Researcher: Which surface of the target, a DUF402 domain-containing protein from Arthrobacter, does this 85-residue minibinder cover?

Target sequence: MRNRKWNGEPHWVVPGDYLGEDRFGHWISQPTGSFVAKPAVAFYAASDALVMIPHDGHHVVTFFDELHPKKVEIYVDIVSDIRWQQLAAGIGYEVTLIDMDLDVIRTFDERGTWIDDEDEFAEHQVAMNYPAWAISATQTECNRIYSAVKDRVPPFDGTADDWFRKARP

Starting binder: NDEDDLYLVIADDEFGNIIFFAVKGEELDAVLEEYKDSEIVSVKSELEEGKAHFKAYFVFNGKDYYVEMVTDKDLNILSLKLEEL

Structure prediction before any mutation:
């Protein structure tokens, strides 16, 4: 998965192993120790994760289990321009997208569900000259996802548990 | 001078990941401020023949680590090796 910012700057490149698809989207495993990087910044993933690329919508979902060091359960990036493309020489596929700053987070603990990086979204609207339609679309999608995550609407209802079992031997 | 001064910044992020940043001296204070509430370490190196080499031992959350990182002049990470000791 290759992220970019609105101005075309490279953002996180996240490797993964394709698991399959369901009615919600495509599911990808990112095991502990996966190397995640963007220009000048990198880390090794601290816990197992699942990424779901939806069939419909302007978001990407990352699911964790209770082994996550900070007890994050669900991390939803609000994005635009989700595209699948085959890599050269048939070595796999890449998902590309534009990260629109806003995130929806749910934890296993008492912190619950919230929207993150609203200040970054406000700053980038000016710095990267977001058009009004992109601002409106991103806010609308963020609010829709916030409600779905908070209210545990599928796939935010524990659907990921089956996929974690498939990802693990 | 400042052009030759490159830094490796190591921080514990909000997701429990150990994040490795390659920054120029001019940007160092901004990164340190962004992660001021986290465990954080910085290591200086100079650009030599288009590359900067960093080595550090650090302790985060009571665990000992060793890291080696190499970047180019544009701060692209060319290699990164992290070991828990």
């Amino acid at each position: 998965m290759r992220n970019r910012k609105w101005n075309g700057e490279p953002h996180w490149v996240v490797p993964g192993d394709y698991l399959g698809e369901d009615r919600f989207g495509h599911w990808i495993s990112q095991p502990t120790g996966s190397f995640v990087a963007k220009p000048a910044v990198a880390f090794y993933a601290a816990s197992d994760a699942l990424v779901m690329i939806p069939h419909d919508g302007h978001h990407v979902v990352t699911f964790f289990d209770e082994l996550h060091p900070k007890k994050v359960e669900i991390y939803v990036d609000i994005v635009s321009d989700i595209r699948w493309q085959q890599l050269a020489a048939g070595i796999g596929y890449e998902v590309t997208l534009i990260d629109m700053d806003l995130d929806v987070i749910r934890t296993f603990d008492e912190r619950g569900t919230w929207i993150d990086d609203e200040d970054e979204f406000a700053e980038h609207q000016v710095a990267m000259n977001y058009p009004a339609w992109a601002i409106s679309a991103t806010q609308t999608e963020c609010n829709r996802i916030y409600s779905a995550v908070k209210d545990r609407v599928p796939p935010f209802d524990g659907t990921a548990d089956d996929w974690f079992r498939k990802a693990r031997p | 001078n400042d052009e030759d001064d490159l830094y490796l910044v190591i921080a514990d992020d909000e997701f429990g990941n150990i994040i490795f940043f390659a920054v120029k001296g001019e940007e160092l204070d901004a990164v340190l401020e962004e992660y001021k509430d986290s465990e954080i370490v910085s290591v200086k190196s100079e650009l030599e023949e288009g590359k900067a080499h960093f080595k550090a031992y650090f302790v985060f959350n009571g665990k000992d680590y060793y890291v080696e990182m190499v970047t180019d002049k544009d701060l692209n990470i060319l290699s990164l090796k992290l070991e828990e000791l």

Modeller: It covers a largely hydrophobic stretch of strand and loop, from target F35 to A46. The binder's second strand pairs with it through backbone hydrogen bonds, and the preceding loop reaches toward target H68, V72 and Y75. All structures and binding effects here are computed predictions, not measurements.

Researcher: Taking the starting binder as the reference, is binding impaired by the mutation E14K?

Modeller: Yes, it is predicted to be impaired. Binder E14 sits in that loop, near the like charge of target D116, so lysine might seem a natural fit. But the candidate cannot be placed reliably on the target, leaving no contacts to explain the loss.

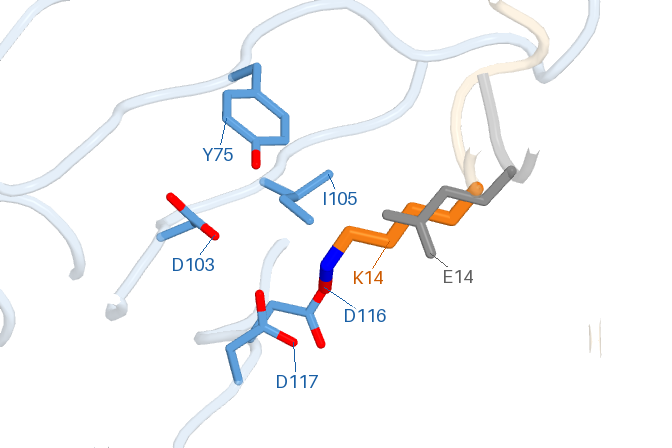
E14K near target Y75, I105, D116 and D117, with the old side chain gray, the new one orange and target residues blue. Throughout, dashed lines are the polar contacts of just the one model drawn; the text counts only contacts that most of the models share.

Researcher: Might a candidate with F15D, I19W and F20G be expected to bind more poorly?

Modeller: Yes, far poorer binding is expected. In the reference, binder F15 nestles against target H68, V72 and Y75. On the second strand, I19 rests on target F43, and F20 pairs with the backbone of target A42. The candidate's position is uncertain. A charge replacing a ring, added bulk and a flexible glycine in a strand could each contribute.

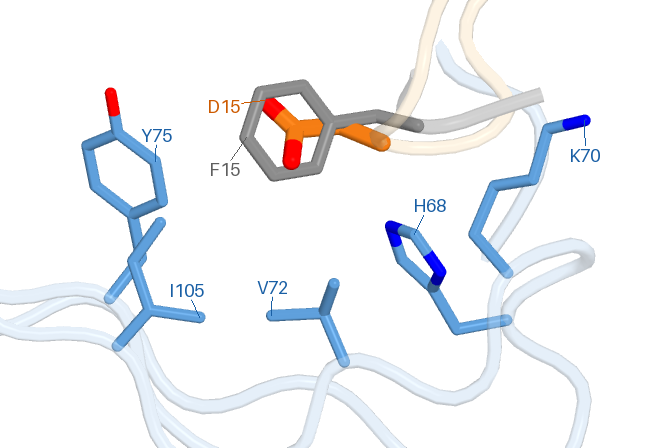
F15D with target H68, K70, V72, Y75 and I105.

Researcher: Is D12E an upgrade?

Modeller: Yes, a predicted upgrade. D12, on the binder's first strand, has no consistent target partner, whereas E12 forms a salt bridge with target K70. The extra methylene presumably lets the same charge reach farther. Binder I19 also gains contact with target V41, and D12E joins the reference.

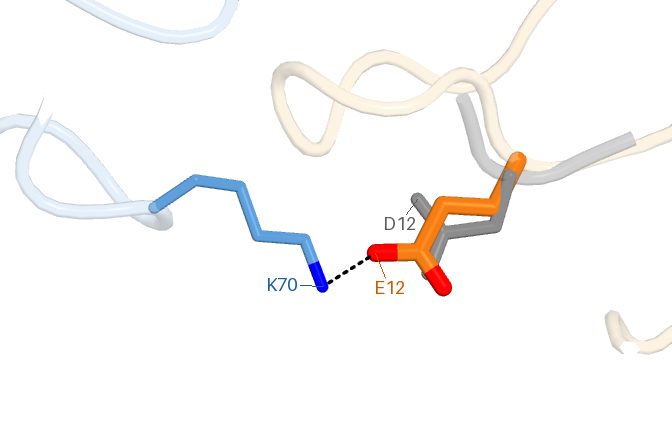
D12E with target K70.

Researcher: Would a candidate with F15R, I19V and F21I outcompete that reference?

Modeller: No, it is predicted to lose by a wide margin. In the reference, binder F15 meets target H68, V72 and Y75, I19 meets target W12, V41 and F43, and F21 also covers V41. No dependable bound arrangement emerges for the candidate. Adding a charge while trimming two strand side chains may remove too much hydrophobic contact.

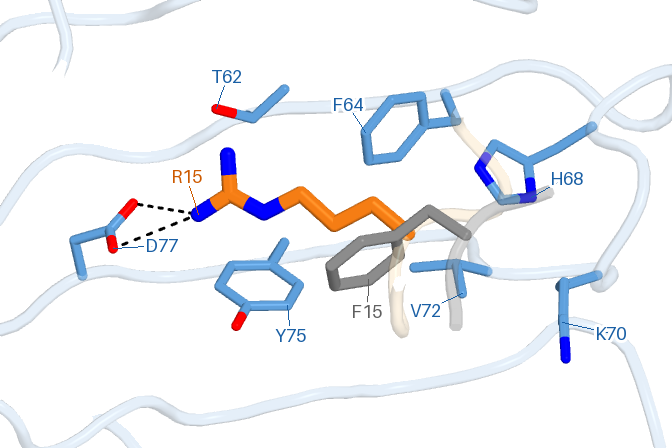
F15R among target F64, H68, K70, V72 and Y75.

Researcher: Is binding impaired by L80H?

Modeller: Not at all; predicted binding is enhanced. L80, on the binder's sixth strand, lies against target F35 and Y44 and hydrogen-bonds to Y44 through its backbone. Histidine keeps both partners and also hydrogen-bonds to Y44; its flat, polar ring may suit these aromatics. Binder F20 gains contact with target Y44 and binder M69 with target F35, while binder I77 moves from target A40 and V41 to F35. L80H is carried forward.

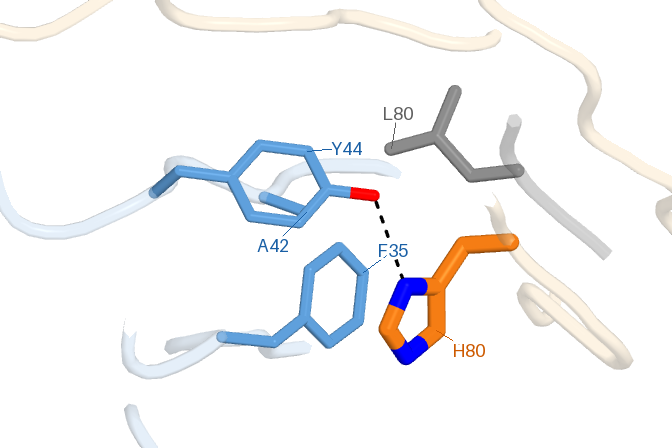
L80H with target F35, A42 and Y44.

Researcher: Might I18M with E39D be expected to weaken binding?

Modeller: No; this candidate is expected to bind better, and becomes the reference. Binder I18 only grazes target A42, F43 and Y44, whereas M18 makes a backbone hydrogen bond with the backbone of Y44, extending the strand pairing. Binder loop position 39 has no lasting target contact with either residue. That points toward M18, though neither mutation is tested alone.

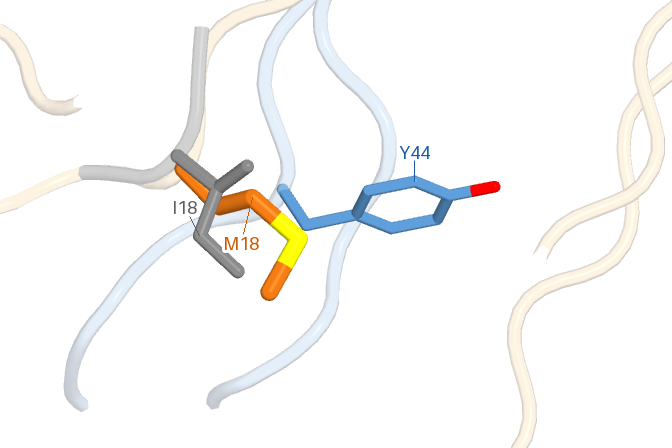
I18M with target Y44.

Researcher: Is the combination of I19V, F20L and L75F an upgrade?

Modeller: No, a large predicted downgrade. Binder I19 spans target V41 and F43, but the shorter valine reaches only F43. Binder L20 retains the backbone bond to target A42 and contact with Y44, and binder loop residue F75 retains the backbone bond and packing with target A40. Binder A22, however, stops packing against A40. Thinner coverage of the target strand may be the cause, but no single mutation can be blamed.

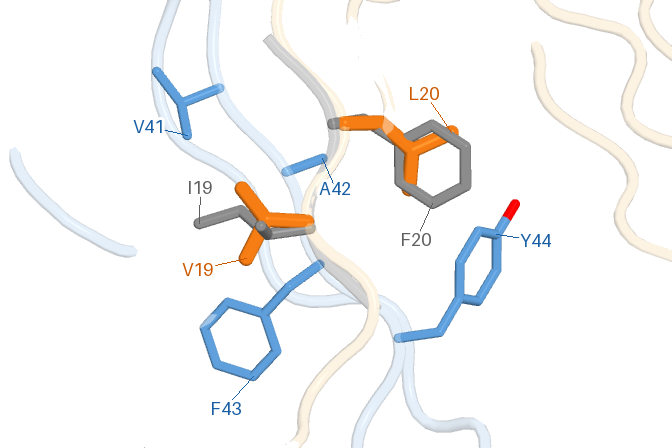
F20L and I19V with target V41, A42, F43 and Y44.

Researcher: Would a candidate with F20L, A22V and I77N outcompete the reference?

Modeller: No, it is expected to lose heavily, and where it would sit is unclear. In the reference, binder F20 and A22 pair with the backbones of target A42 and A40, and binder loop residue I77 leans on target F35. Valine might crowd the close fit at A40, and asparagine might be too polar for F35.

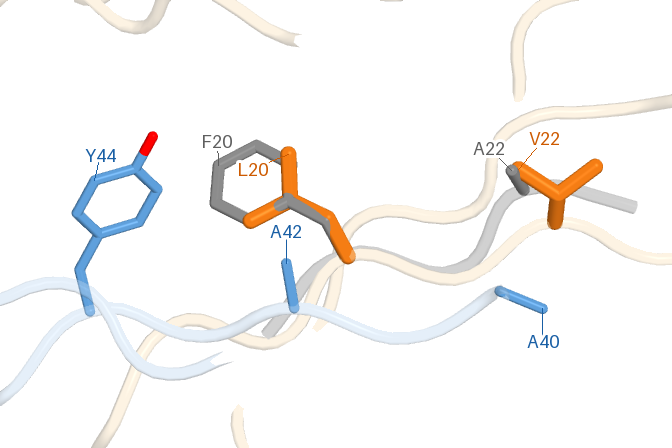
F20L and A22V with target A40, A42 and Y44.

Researcher: Is binding impaired by N17V with F21I?

Modeller: Yes, severely, in the prediction. Binder N17 touches target F43 and hydrogen-bonds to the backbone of target A46. Valine touches both, but its side chain cannot make that bond. Binder I21 still meets target V41, and binder F15 picks up target H68. Yet the binder loses the E12 salt bridge, the M18 backbone bond and I19's contact with target F43, suggesting a disturbance that spreads along the interface.

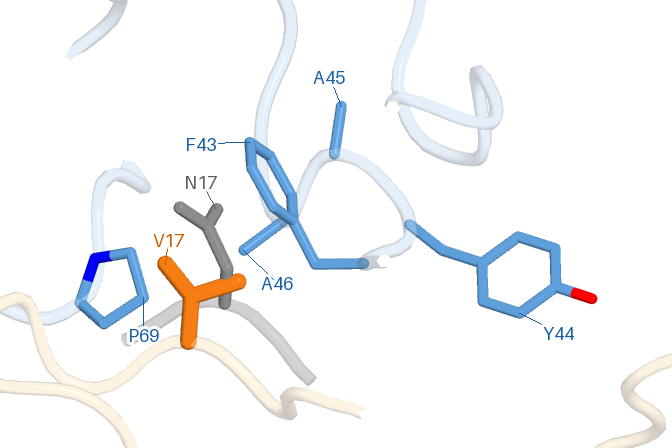
N17V with target F43, Y44, A45, A46 and P69.

Researcher: Might a candidate with F15T and N17M be expected to bind more poorly?

Modeller: Yes, much poorer binding is expected. In the present reference, binder F15 sits against target V72, Y75 and I105, while N17 bonds to target A46. Threonine offers much less hydrophobic surface, and methionine lacks the amide. Either could matter, but the candidate's placement is too doubtful to show new contacts.

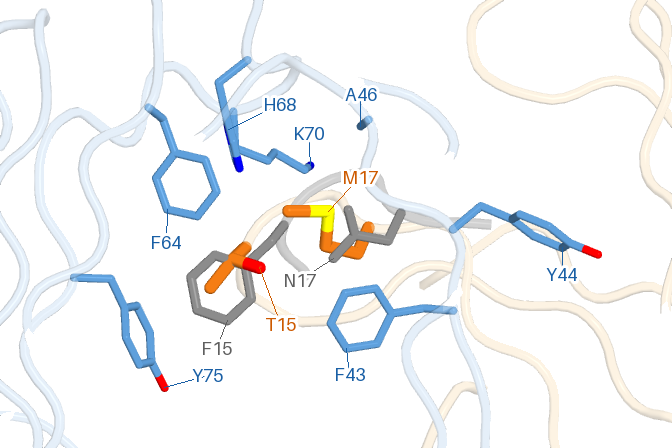
N17M and F15T with target F43, A46, H68 and Y75.

Researcher: Is F20L alone an upgrade?

Modeller: No, more of a sidegrade in predicted binding, so the reference keeps F20. Leucine preserves the backbone bond to target A42 and the contact with target Y44, so a ring seems unnecessary here. The earlier losses involving F20L probably come from the accompanying mutations or their combination with it.

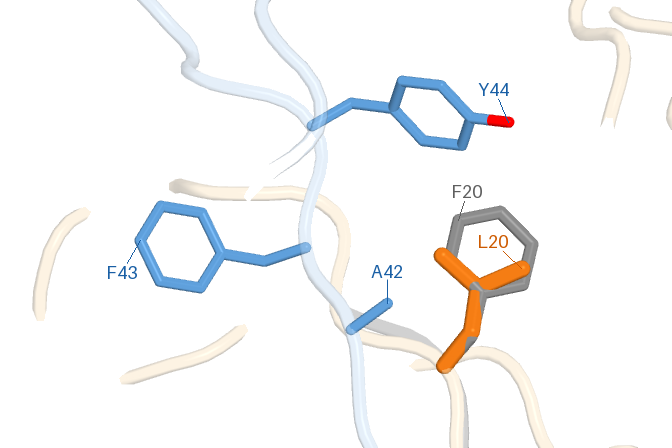
F20L with target A42, F43 and Y44.

Researcher: Would the E14R candidate outcompete the reference?

Modeller: Plausibly not; they are modelled as evenly matched, and the reference stands. Arginine replaces the like-charge pairing with a salt bridge to target D116, without evident benefit. Since lysine fares worse than glutamate in the starting binder, a positive charge here does not seem sufficient for a gain.

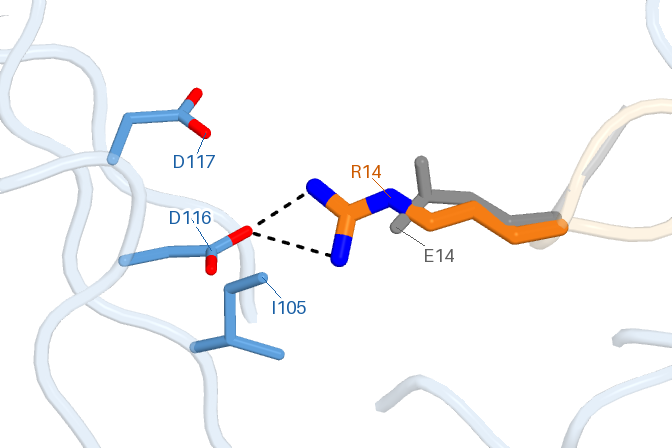
E14R with target I105, D116 and D117.

Researcher: Is binding impaired by the reversal H80L?

Modeller: Yes, predicted binding is greatly impaired. Leucine still touches target Y44 and bonds to it through the backbone, but loses target F35, as does binder M69. Binder I77 regains target A40 and V41, while binder L75 stops packing against A40 and M18 loses its backbone bond. Histidine appears to help seat several parts of the binder at once, and it stays.

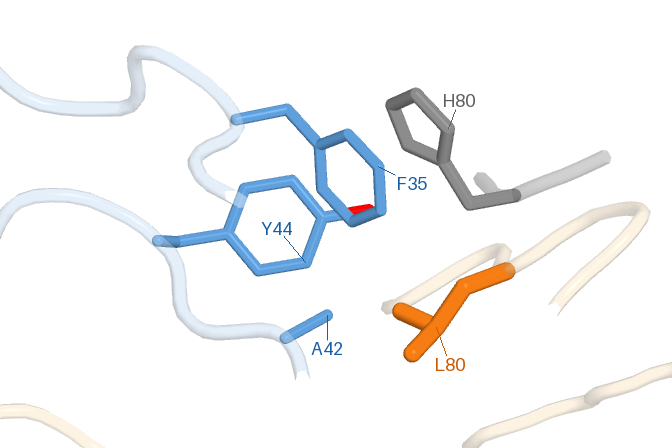
H80L with target F35, A42 and Y44.

Researcher: Might F20V with I77V be expected to weaken binding?

Modeller: Yes, far weaker binding is expected. Binder F20 and I77 contact target Y44 and F35 respectively in the reference, but the candidate has no trustworthy docked position. Valines may be too short to reach those rings, though the two effects cannot be separated.

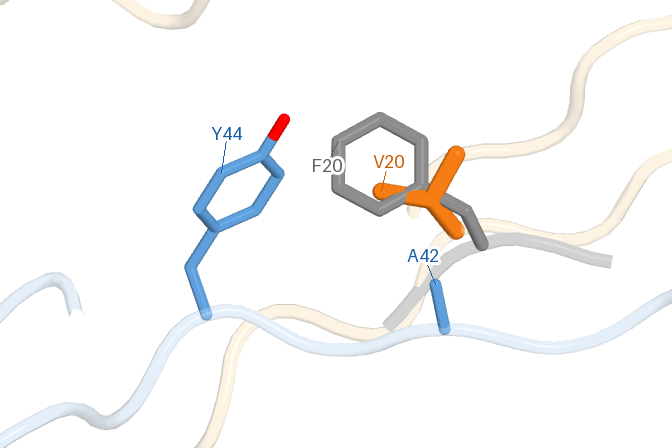
F20V with target A42 and Y44.

Researcher: Is N17M by itself an upgrade?

Modeller: No, a steep predicted downgrade. Methionine keeps contact with target F43 and spreads over A45, A46 and H68, but gives up the hydrogen bond to the A46 backbone. Valine lacks that bond too, so a well-placed polar group seems more valuable here than added hydrophobic contact.

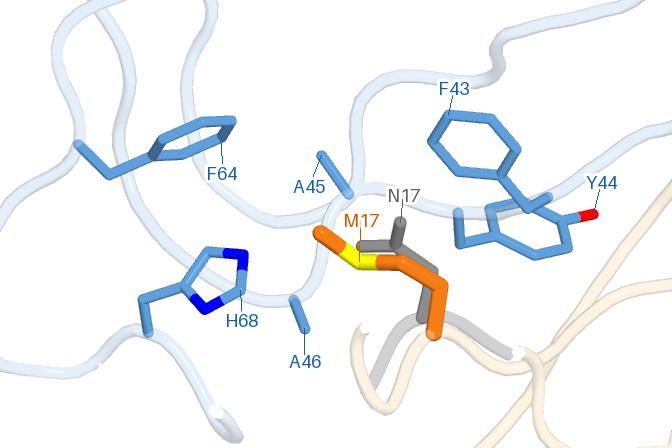
N17M with target F43, A45, A46 and H68.

Researcher: Would a candidate with E14R, F20L and F21V outcompete the reference?

Modeller: Yes, it is predicted to, and it becomes the reference. Binder R14 forms the salt bridge with target D116, L20 keeps its links to target A42 and Y44, and V21 covers target V41 as phenylalanine does. E14R and F20L are each about neutral alone, so the gain may come from F21V or from the combination; the contacts do not settle which.

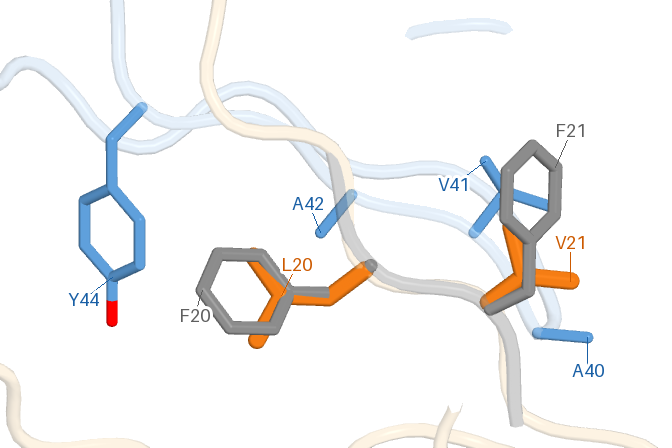
F20L and F21V with target A40, V41, A42 and Y44.

Researcher: Which design is best overall?

Modeller: That one, carrying D12E, E14R, I18M, F20L, F21V, E39D and L80H. It is predicted to bind far better than the starting binder, and its interface is modelled with confidence.

Final binder: NDEDDLYLVIAEDRFGNMILVAVKGEELDAVLEEYKDSDIVSVKSELEEGKAHFKAYFVFNGKDYYVEMVTDKDLNILSHKLEEL

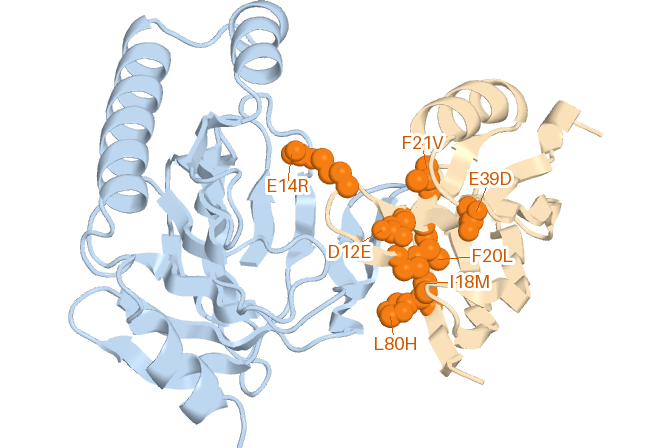
The whole final complex, with the target pale blue, the binder pale orange and side chains that differ from the start as orange spheres.

Researcher: What does this target want from a binder?

Modeller: The predictions favor backbone pairing, with binder positions 18, 20 and 22 meeting target Y44, A42 and A40, supported by binder L75 at A40. Around that, they favor hydrophobic cover: binder F15 against target V72, Y75 and I105, I19 across target V41 and F43, and leucine or phenylalanine at 20 against target Y44. Valine suffices at 21 in the final combination. At target F35 and Y44, they prefer histidine to leucine at binder position 80, flanked by hydrophobic M69, I77 and L82.

Among polar contacts, they favor asparagine at binder position 17 for the target A46 backbone and glutamate at 12 for target K70. Arginine at 14 can pair with target D116 but brings no clear gain alone. They argue against trading the N17 hydrogen bond for hydrophobic bulk. Less certainly, since these mutations come in groups, they also disfavor charged or small polar residues at 15, glycine or valine at 20, a larger residue at 22, and shortening I19 or I77.